# Editing a minibinder against a Hymenobacter DUF7668 protein

A tryptophan on one of the target's helices offers its broad ring to the binder, at the edge of a site that mixes hydrophobic strand residues with charged side chains. The target is a DUF7668 domain-containing protein from Hymenobacter, possibly a single domain of it, and the binder has 89 residues. Every structure and outcome here is computed, and none has been confirmed by experiment.

Target sequence: MAAGLFLGYLAIMNQHLSALMTQVVIDLVNGNYQKLVDESQEERQKPEWLEEAVRQYPGKLTQPPAEAFDGMDVYEIDGTHQVLAEFDLWVNNEPSDLTVKVLVYQPYENMRYTVWDLLVM

Starting binder: MDLEKLMSKLLDEMYLNVASSRFSVSRIEFVRLDDAPTIVLYASDKETGEEVYKGMAVIDGDKVTRTYQRLNRDRPPFEREFEVEDILR

In silico complex, binder last:
Amino acid sequence: MAAGLFLGYLAIMNQHLSALMTQVVIDLVNGNYQKLVDESQEERQKPEWLEEAVRQYPGKLTQPPAEAFDGMDVYEIDGTHQVLAEFDLWVNNEPSDLTVKVLVYQPYENMRYTVWDLLVM
Amino acid sequence: MDLEKLMSKLLDEMYLNVASSRFSVSRIEFVRLDDAPTIVLYASDKETGEEVYKGMAVIDGDKVTRTYQRLNRDRPPFEREFEVEDILR
């Protein structure tokens, strides 16, 4: 019972974070780098840095299937009201090691985030 | 330039990049690469214990080169150059 309630809480939290990451990935696929930087709460990335990271990676960034976001990694950051969400982007319709990292602020339903990094993991 | 502040910020960012349930930091080295102050961070896969990730930040004047590499994959390191000014903002 307690383990089931804990997993239920994680699933509910992950639904909000998955929706956020889905929108971030849509914007990356569509090349909306300025939008991502403008929506970021902290001055961490520049549009040209995100664009270069995508262009430097061989292949074409493609939209993942919806269920791919269920497997996204989420880490709470000790001493903060933030989580780090990591998602392996899809290139040529396959999962890749090009990873987007998004810092997400509580409360999670407000969709406040910062694109933290975009790098090969 | 305040080198201590720069290195502290770079290290915090490198830690955040691998602070995950997937990896754990296994070691951090402070070295000089051709006289450039350099931070090297290694991370291990939590399931296998194998060291699989290497991050580097090479500070050369007003530039920082950040390098990211999966050690268990046959790919060149992913490398990006940044202005120190942009990092410290």

Each trial edits the current lead, meaning the best design so far, and is compared with it. The starting binder is the first lead.

## Trial 1: R22K

Within the binder, R22K is predicted to leave affinity for the target about the same. The binder's Arg22 sits in a loop and forms salt bridges with the target's Asp73 and Asp88. Lysine keeps the charge but pairs only with Asp73, which suggests that bridging both is unnecessary. The edit is not kept.

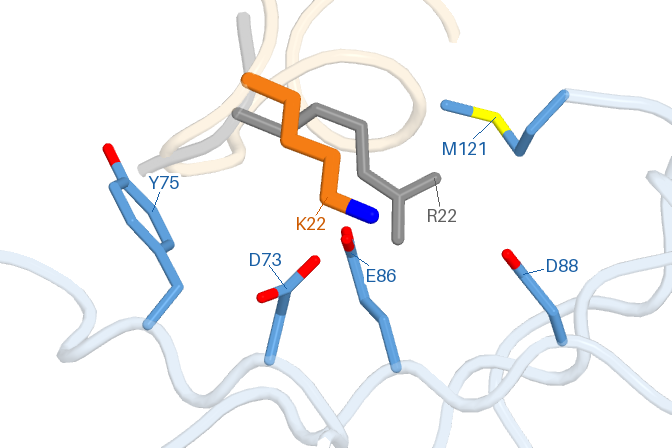
R22K beside the target's Asp73, Glu86 and Asp88, with the old side chain in gray, the new one in orange and target residues in blue. Dashes in these pictures mark polar contacts in a single prediction; the text goes by what most predictions agree on, which may be fewer bonds.

## Trial 2: R75K

In the prediction, R75K seems not to matter for binding. The binder's Arg75, in another loop, hydrogen-bonds to the target's Tyr57 and forms a salt bridge with its Asp97. Lysine retains the salt bridge and loses the hydrogen bond, so the charge may be what counts. The lead is unchanged.

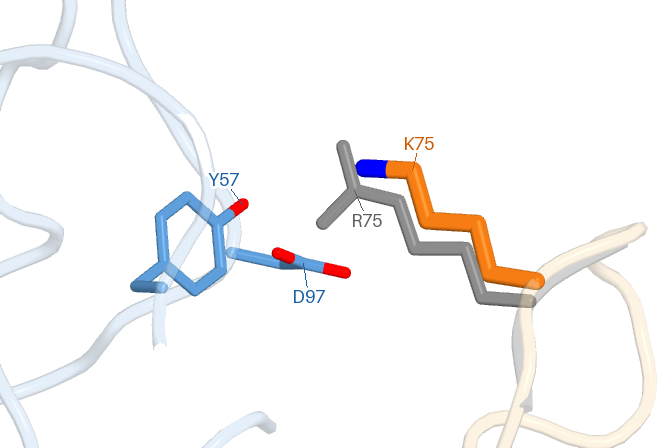
R75K with the target's Tyr57 and Asp97.

## Trial 3: E79A

The E79A variant shows essentially unchanged predicted binding. Glu79, on the binder's fifth strand, makes a backbone hydrogen bond to the target's Gln56, which alanine only grazes. Several polar contacts rearrange elsewhere without net effect. The glutamate appears dispensable, but the edit is not adopted.

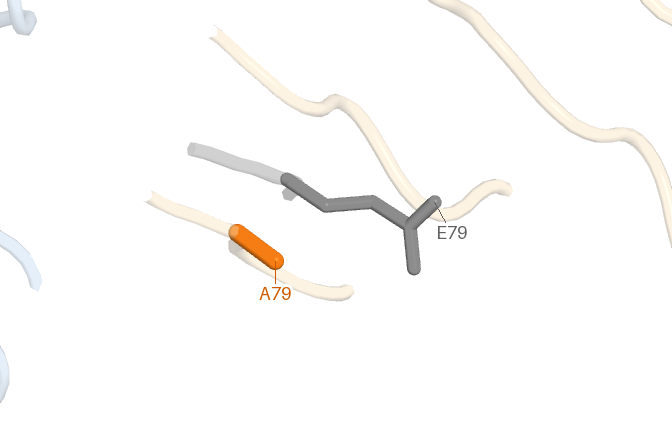
E79A, with no target residue close enough to be drawn.

## Trial 4: N17Q

Were the binder to take on N17Q, the expected result would be little change in binding. Asn17, on the binder's first helix, has a backbone hydrogen bond to the target's Lys101 and a hydrogen bond to its Asp117. The longer glutamine keeps the former and trades the latter for packing against the target's Leu119. Meanwhile the binder's Phe78 loses contact with that leucine and other residues, so gains and losses may cancel. Asn17 stays.

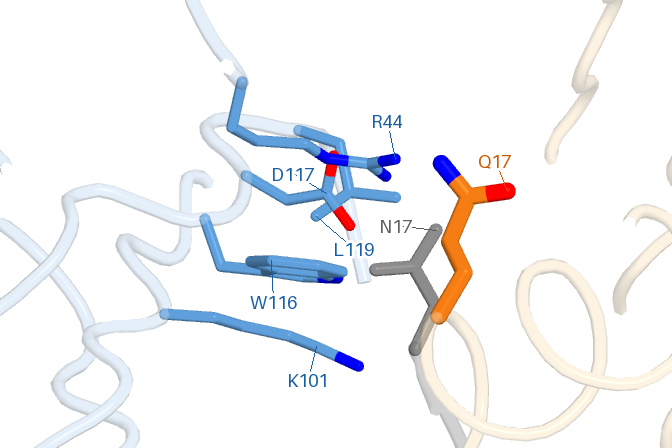
N17Q among the target's Lys101, Asp117 and Leu119.

## Trial 5: Y68R

For binding to the target, Y68R is predicted to be harmful. Tyr68, on the binder's fourth strand, rests against the target's Leu119. With arginine there, the complex cannot be modelled with confidence, so the new contacts are unknown. A flexible, charged side chain is plausibly a poor substitute for a ring on this hydrophobic spot. The edit is dropped.

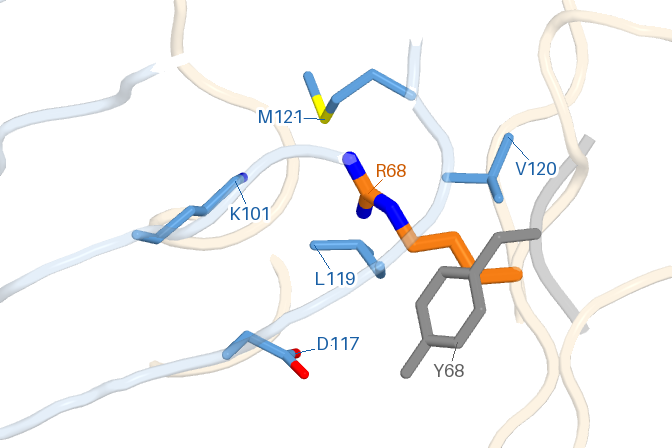
Y68R near the target's Lys101, Leu119 and Met121.

## Trial 6: R22P

R22P decreases the binder's predicted affinity, and no reliable bound arrangement emerges. Proline cannot make the salt bridges that the binder's Arg22 forms with the target's Asp73 and Asp88, and it also restricts the loop backbone. Since lysine is tolerated here, either the lost charge or the stiffer loop could be responsible. Arg22 stays.

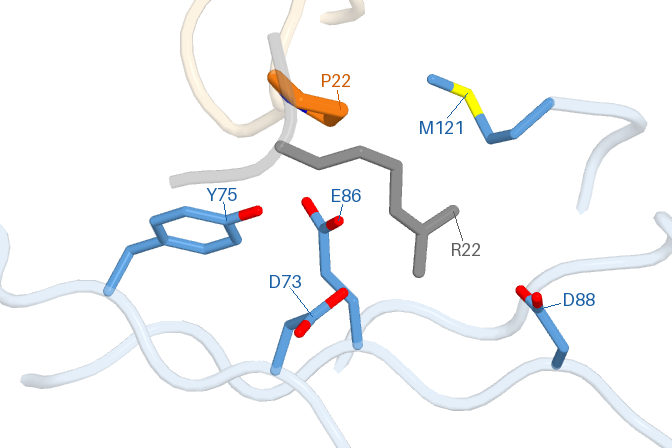
R22P facing the target's Asp73, Glu86 and Asp88.

## Trial 7: R80M

R80M seems to help binding in the model. Arg80, on the binder's fifth strand, hydrogen-bonds to the backbone of the target's helical tryptophan, Trp49. Methionine gives up that bond and lies against Trp49, Glu52 and Ala53 of the same helix. A flexible, nonpolar side chain probably suits this surface because it can cover the ring and the alanine without burying a charge.

Among other shifts, the binder's Tyr53 gains a hydrogen bond to the backbone of the target's Val120, and the binder's Phe78 reaches the target's Leu98. The R80M design becomes the current lead.

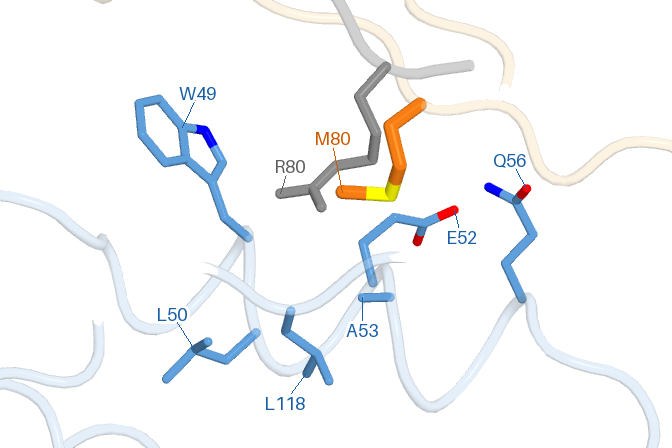
R80M against the target's Trp49, Glu52 and Ala53.

## Trial 8: S21Y/R89N

The S21Y/R89N variant shows reduced predicted binding. The binder's loop residue Ser21 lightly touches the target's Tyr75, Glu86 and Met121, and the much larger tyrosine manages only glancing contact with Asp73 and Tyr75. At the binder's C-terminus, Arg89 forms a salt bridge with the target's Glu43 while lying near its like-charged Lys46. Asparagine makes no lasting contact. Either edit could account for the loss, and neither is kept.

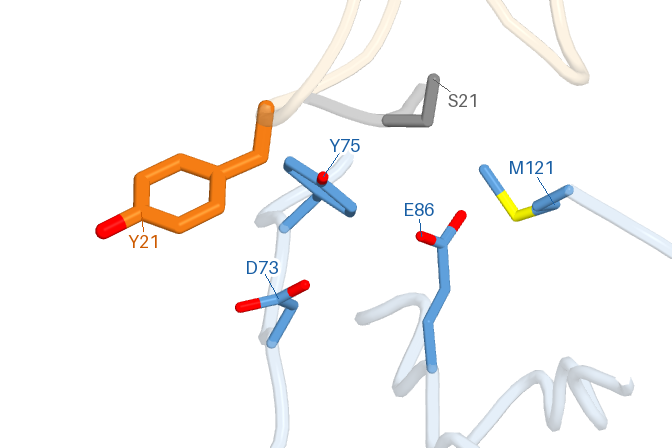
S21Y with the target's Asp73, Tyr75, Glu86 and Met121.

## Trial 9: R75K

Were the current lead, now carrying Met80, to take on R75K, no real change in binding would be expected. This time the binder's lysine preserves both the hydrogen bond to the target's Tyr57 and the salt bridge with its Asp97. Either basic residue appears to serve, and Arg75 remains.

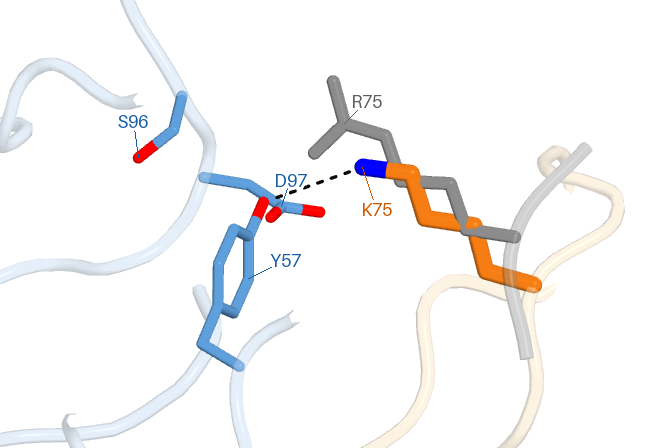
R75K near the target's Tyr57, Ser96 and Asp97.

## Trial 10: S21A

For modelled binding, S21A is harmful. Like the binder's Ser21, alanine brushes the target's Tyr75 and Glu86, though it no longer reaches Met121. Further away, hydrogen bonds from the binder's Asn17 and Tyr53 to the target's Lys101 and Val120 disappear, while some other contacts form. The faint local contacts do not explain the loss, although the serine hydroxyl may help shape the loop or suit the nearby acids. Ser21 stays.

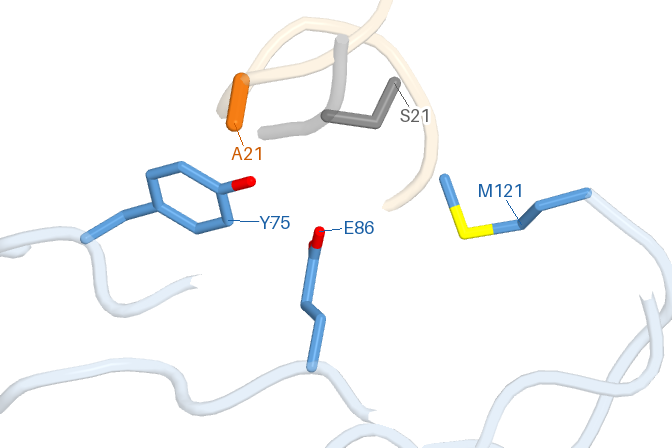
S21A beside the target's Tyr75, Glu86 and Met121.

## Trial 11: S20P/M80R

Within the binder, S20P/M80R lowers the computed affinity. Proline at loop position 20 packs against the target's Tyr75, which serine only skims. Arginine at position 80 regains the hydrogen bond to the backbone of the target's Trp49 and touches Ala53, but lacks methionine's packing on Trp49 and Glu52. Undoing R80M may well explain the decline, and the proline's own effect cannot be separated. Both edits are discarded.

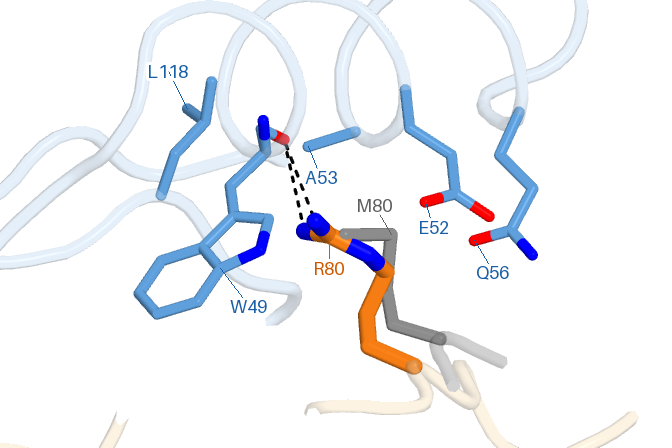
M80R with the target's Trp49, Glu52 and Ala53.

## Trial 12: E83P

E83P seems to hurt binding, according to the prediction. Glu83, on the binder's fifth strand, has no persistent contact with the target, and proline just brushes the target's Trp49. The contacts offer no explanation. Proline lacks a backbone NH and may distort the strand that presents the binder's Met80 and Phe82. The lead is unchanged.

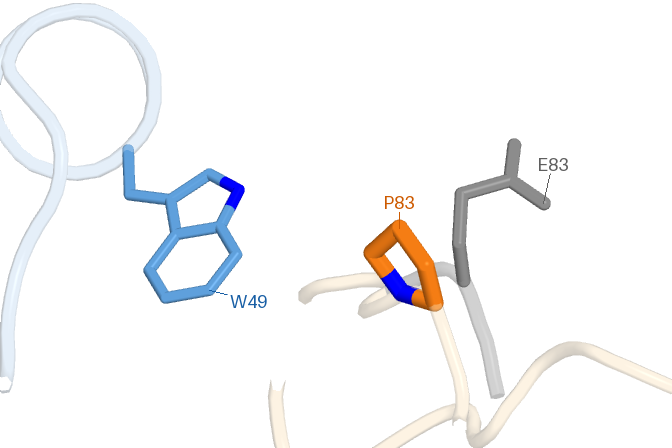
E83P near the target's Trp49.

## Trial 13: E13I

The E13I variant shows weaker predicted binding. Glu13, on the binder's first helix, forms a salt bridge with the target's Arg44, which isoleucine hardly touches. The binder's Asn17, Tyr53 and Phe78 also lose contacts. The likely cause is that a branched hydrocarbon cannot replace the charge pairing, and Glu13 is retained.

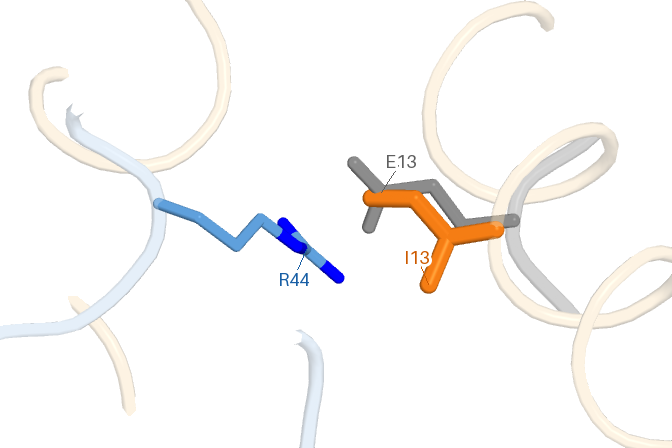
E13I opposite the target's Arg44.

## Trial 14: R66E/E79V

Were the binder to take on R66E/E79V, the predicted result would be an improvement in binding. Position 66, on the binder's fourth strand, has no stable target contact as either arginine or glutamate. Valine at position 79 keeps the backbone hydrogen bond to the target's Gln56. Elsewhere, the binder's Leu16 and Asn17 gain contacts with the target's Trp116 and Asp117, while a hydrogen bond to its Lys101 and packing on its Leu98 are lost.

The edited residues' contacts do not explain the gain. Valine favors strand conformations, and glutamate removes a positive charge that lay near the target's Arg44 in the starting design, but neither edit is tested alone. Both enter the current lead.

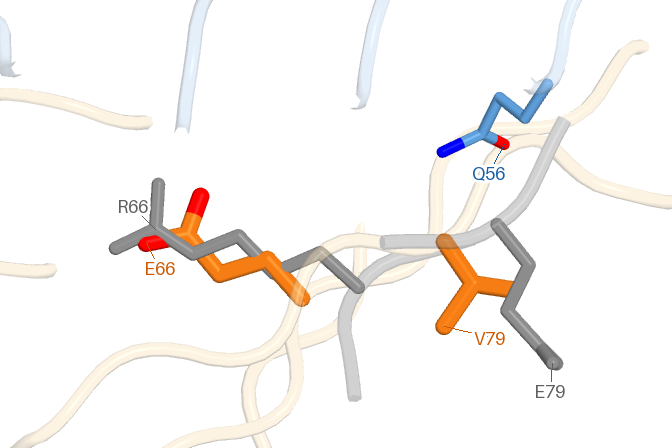
R66E/E79V, with the target's Gln56.

## Trial 15: F82K

For binding to the target, F82K is predicted to be highly beneficial. Phe82, on the binder's fifth strand, packs against the target's Trp49, and lysine does so too. Its aliphatic chain can lie along the ring, and its charge may add a cation–π attraction. The binder's Ser21 also gains a backbone hydrogen bond to the target's Glu86.

However, the lysine sits near the target's Arg44, and the binder's Glu66 now approaches the target's Asp117. Both are like-charge pairings, so the contacts do not fully account for so large a gain. F82K joins the current lead.

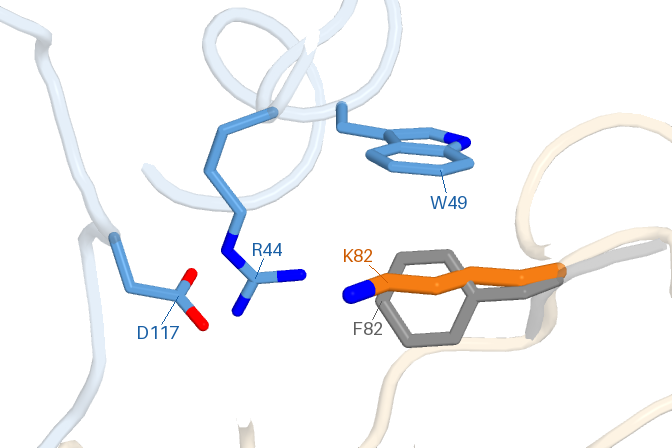
F82K among the target's Arg44, Trp49 and Asp117.

## Trial 16: M80D

M80D sharply decreases the binder's predicted affinity. The binder's Met80 covers the target's Trp49 and Glu52, whereas aspartate yields no trustworthy model of the complex. It is probably too short and polar to cover the ring, and it would put a negative charge beside Glu52. This fits the predicted preference for methionine over arginine as well. Met80 stays.

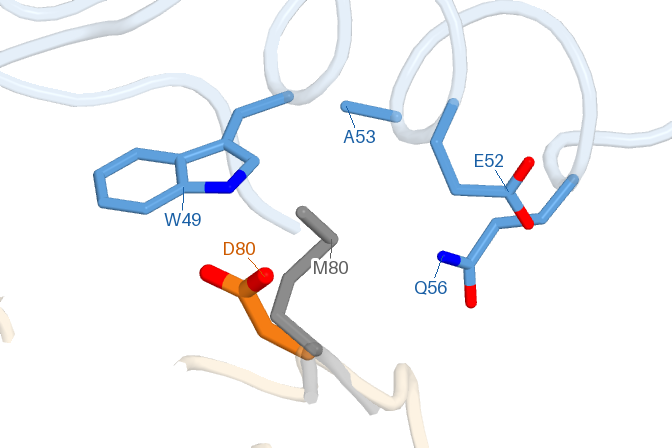
M80D beside the target's Trp49, Glu52, Ala53 and Gln56.

## The final design

The best design overall is the lead from trial 15, carrying R66E/E79V/R80M/F82K. Its interface is modelled with confidence, and its predicted binding is far better than that of the starting binder.

Final binder: MDLEKLMSKLLDEMYLNVASSRFSVSRIEFVRLDDAPTIVLYASDKETGEEVYKGMAVIDGDKVTETYQRLNRDRPPFVMEKEVEDILR

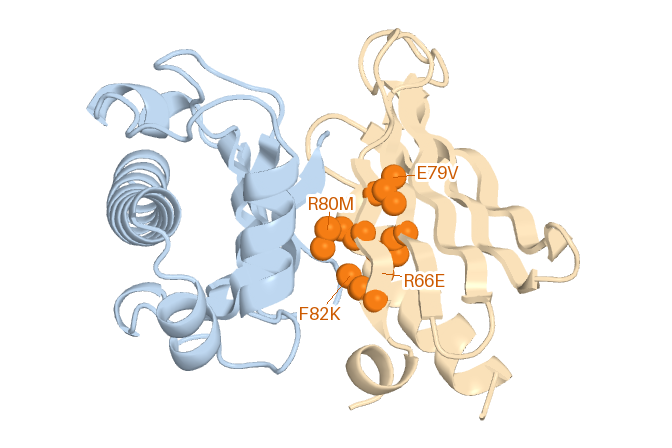
The final complex, with the target in pale blue, the binder in pale orange and side chains that differ from the start as orange spheres.

## What the target wants from a binder

The predictions favor long side chains around the target's Trp49: methionine at binder position 80 and lysine at 82. They also favor keeping the binder's Tyr68 on the target's Leu119, within a hydrophobic patch that runs to Met121 and is also covered by the binder's Phe23, Tyr53 and Phe78. On the binder's first helix, Leu16 packs against the target's Leu84 and Trp116, and position 17 accepts either asparagine or glutamine.

Around these contacts, the predictions favor glutamate at binder position 13 for the target's Arg44, arginine or lysine at 22 for its Asp73 and Asp88, and either again at 75 for its Asp97. Serine is preferred at binder position 21, and Glu66 and Val79 are supported only as a pair.

The predictions disfavor aspartate most strongly at binder position 80, where arginine also trails methionine. They likewise argue against arginine at 68, isoleucine at 13, alanine at 21 and proline at 22 or 83.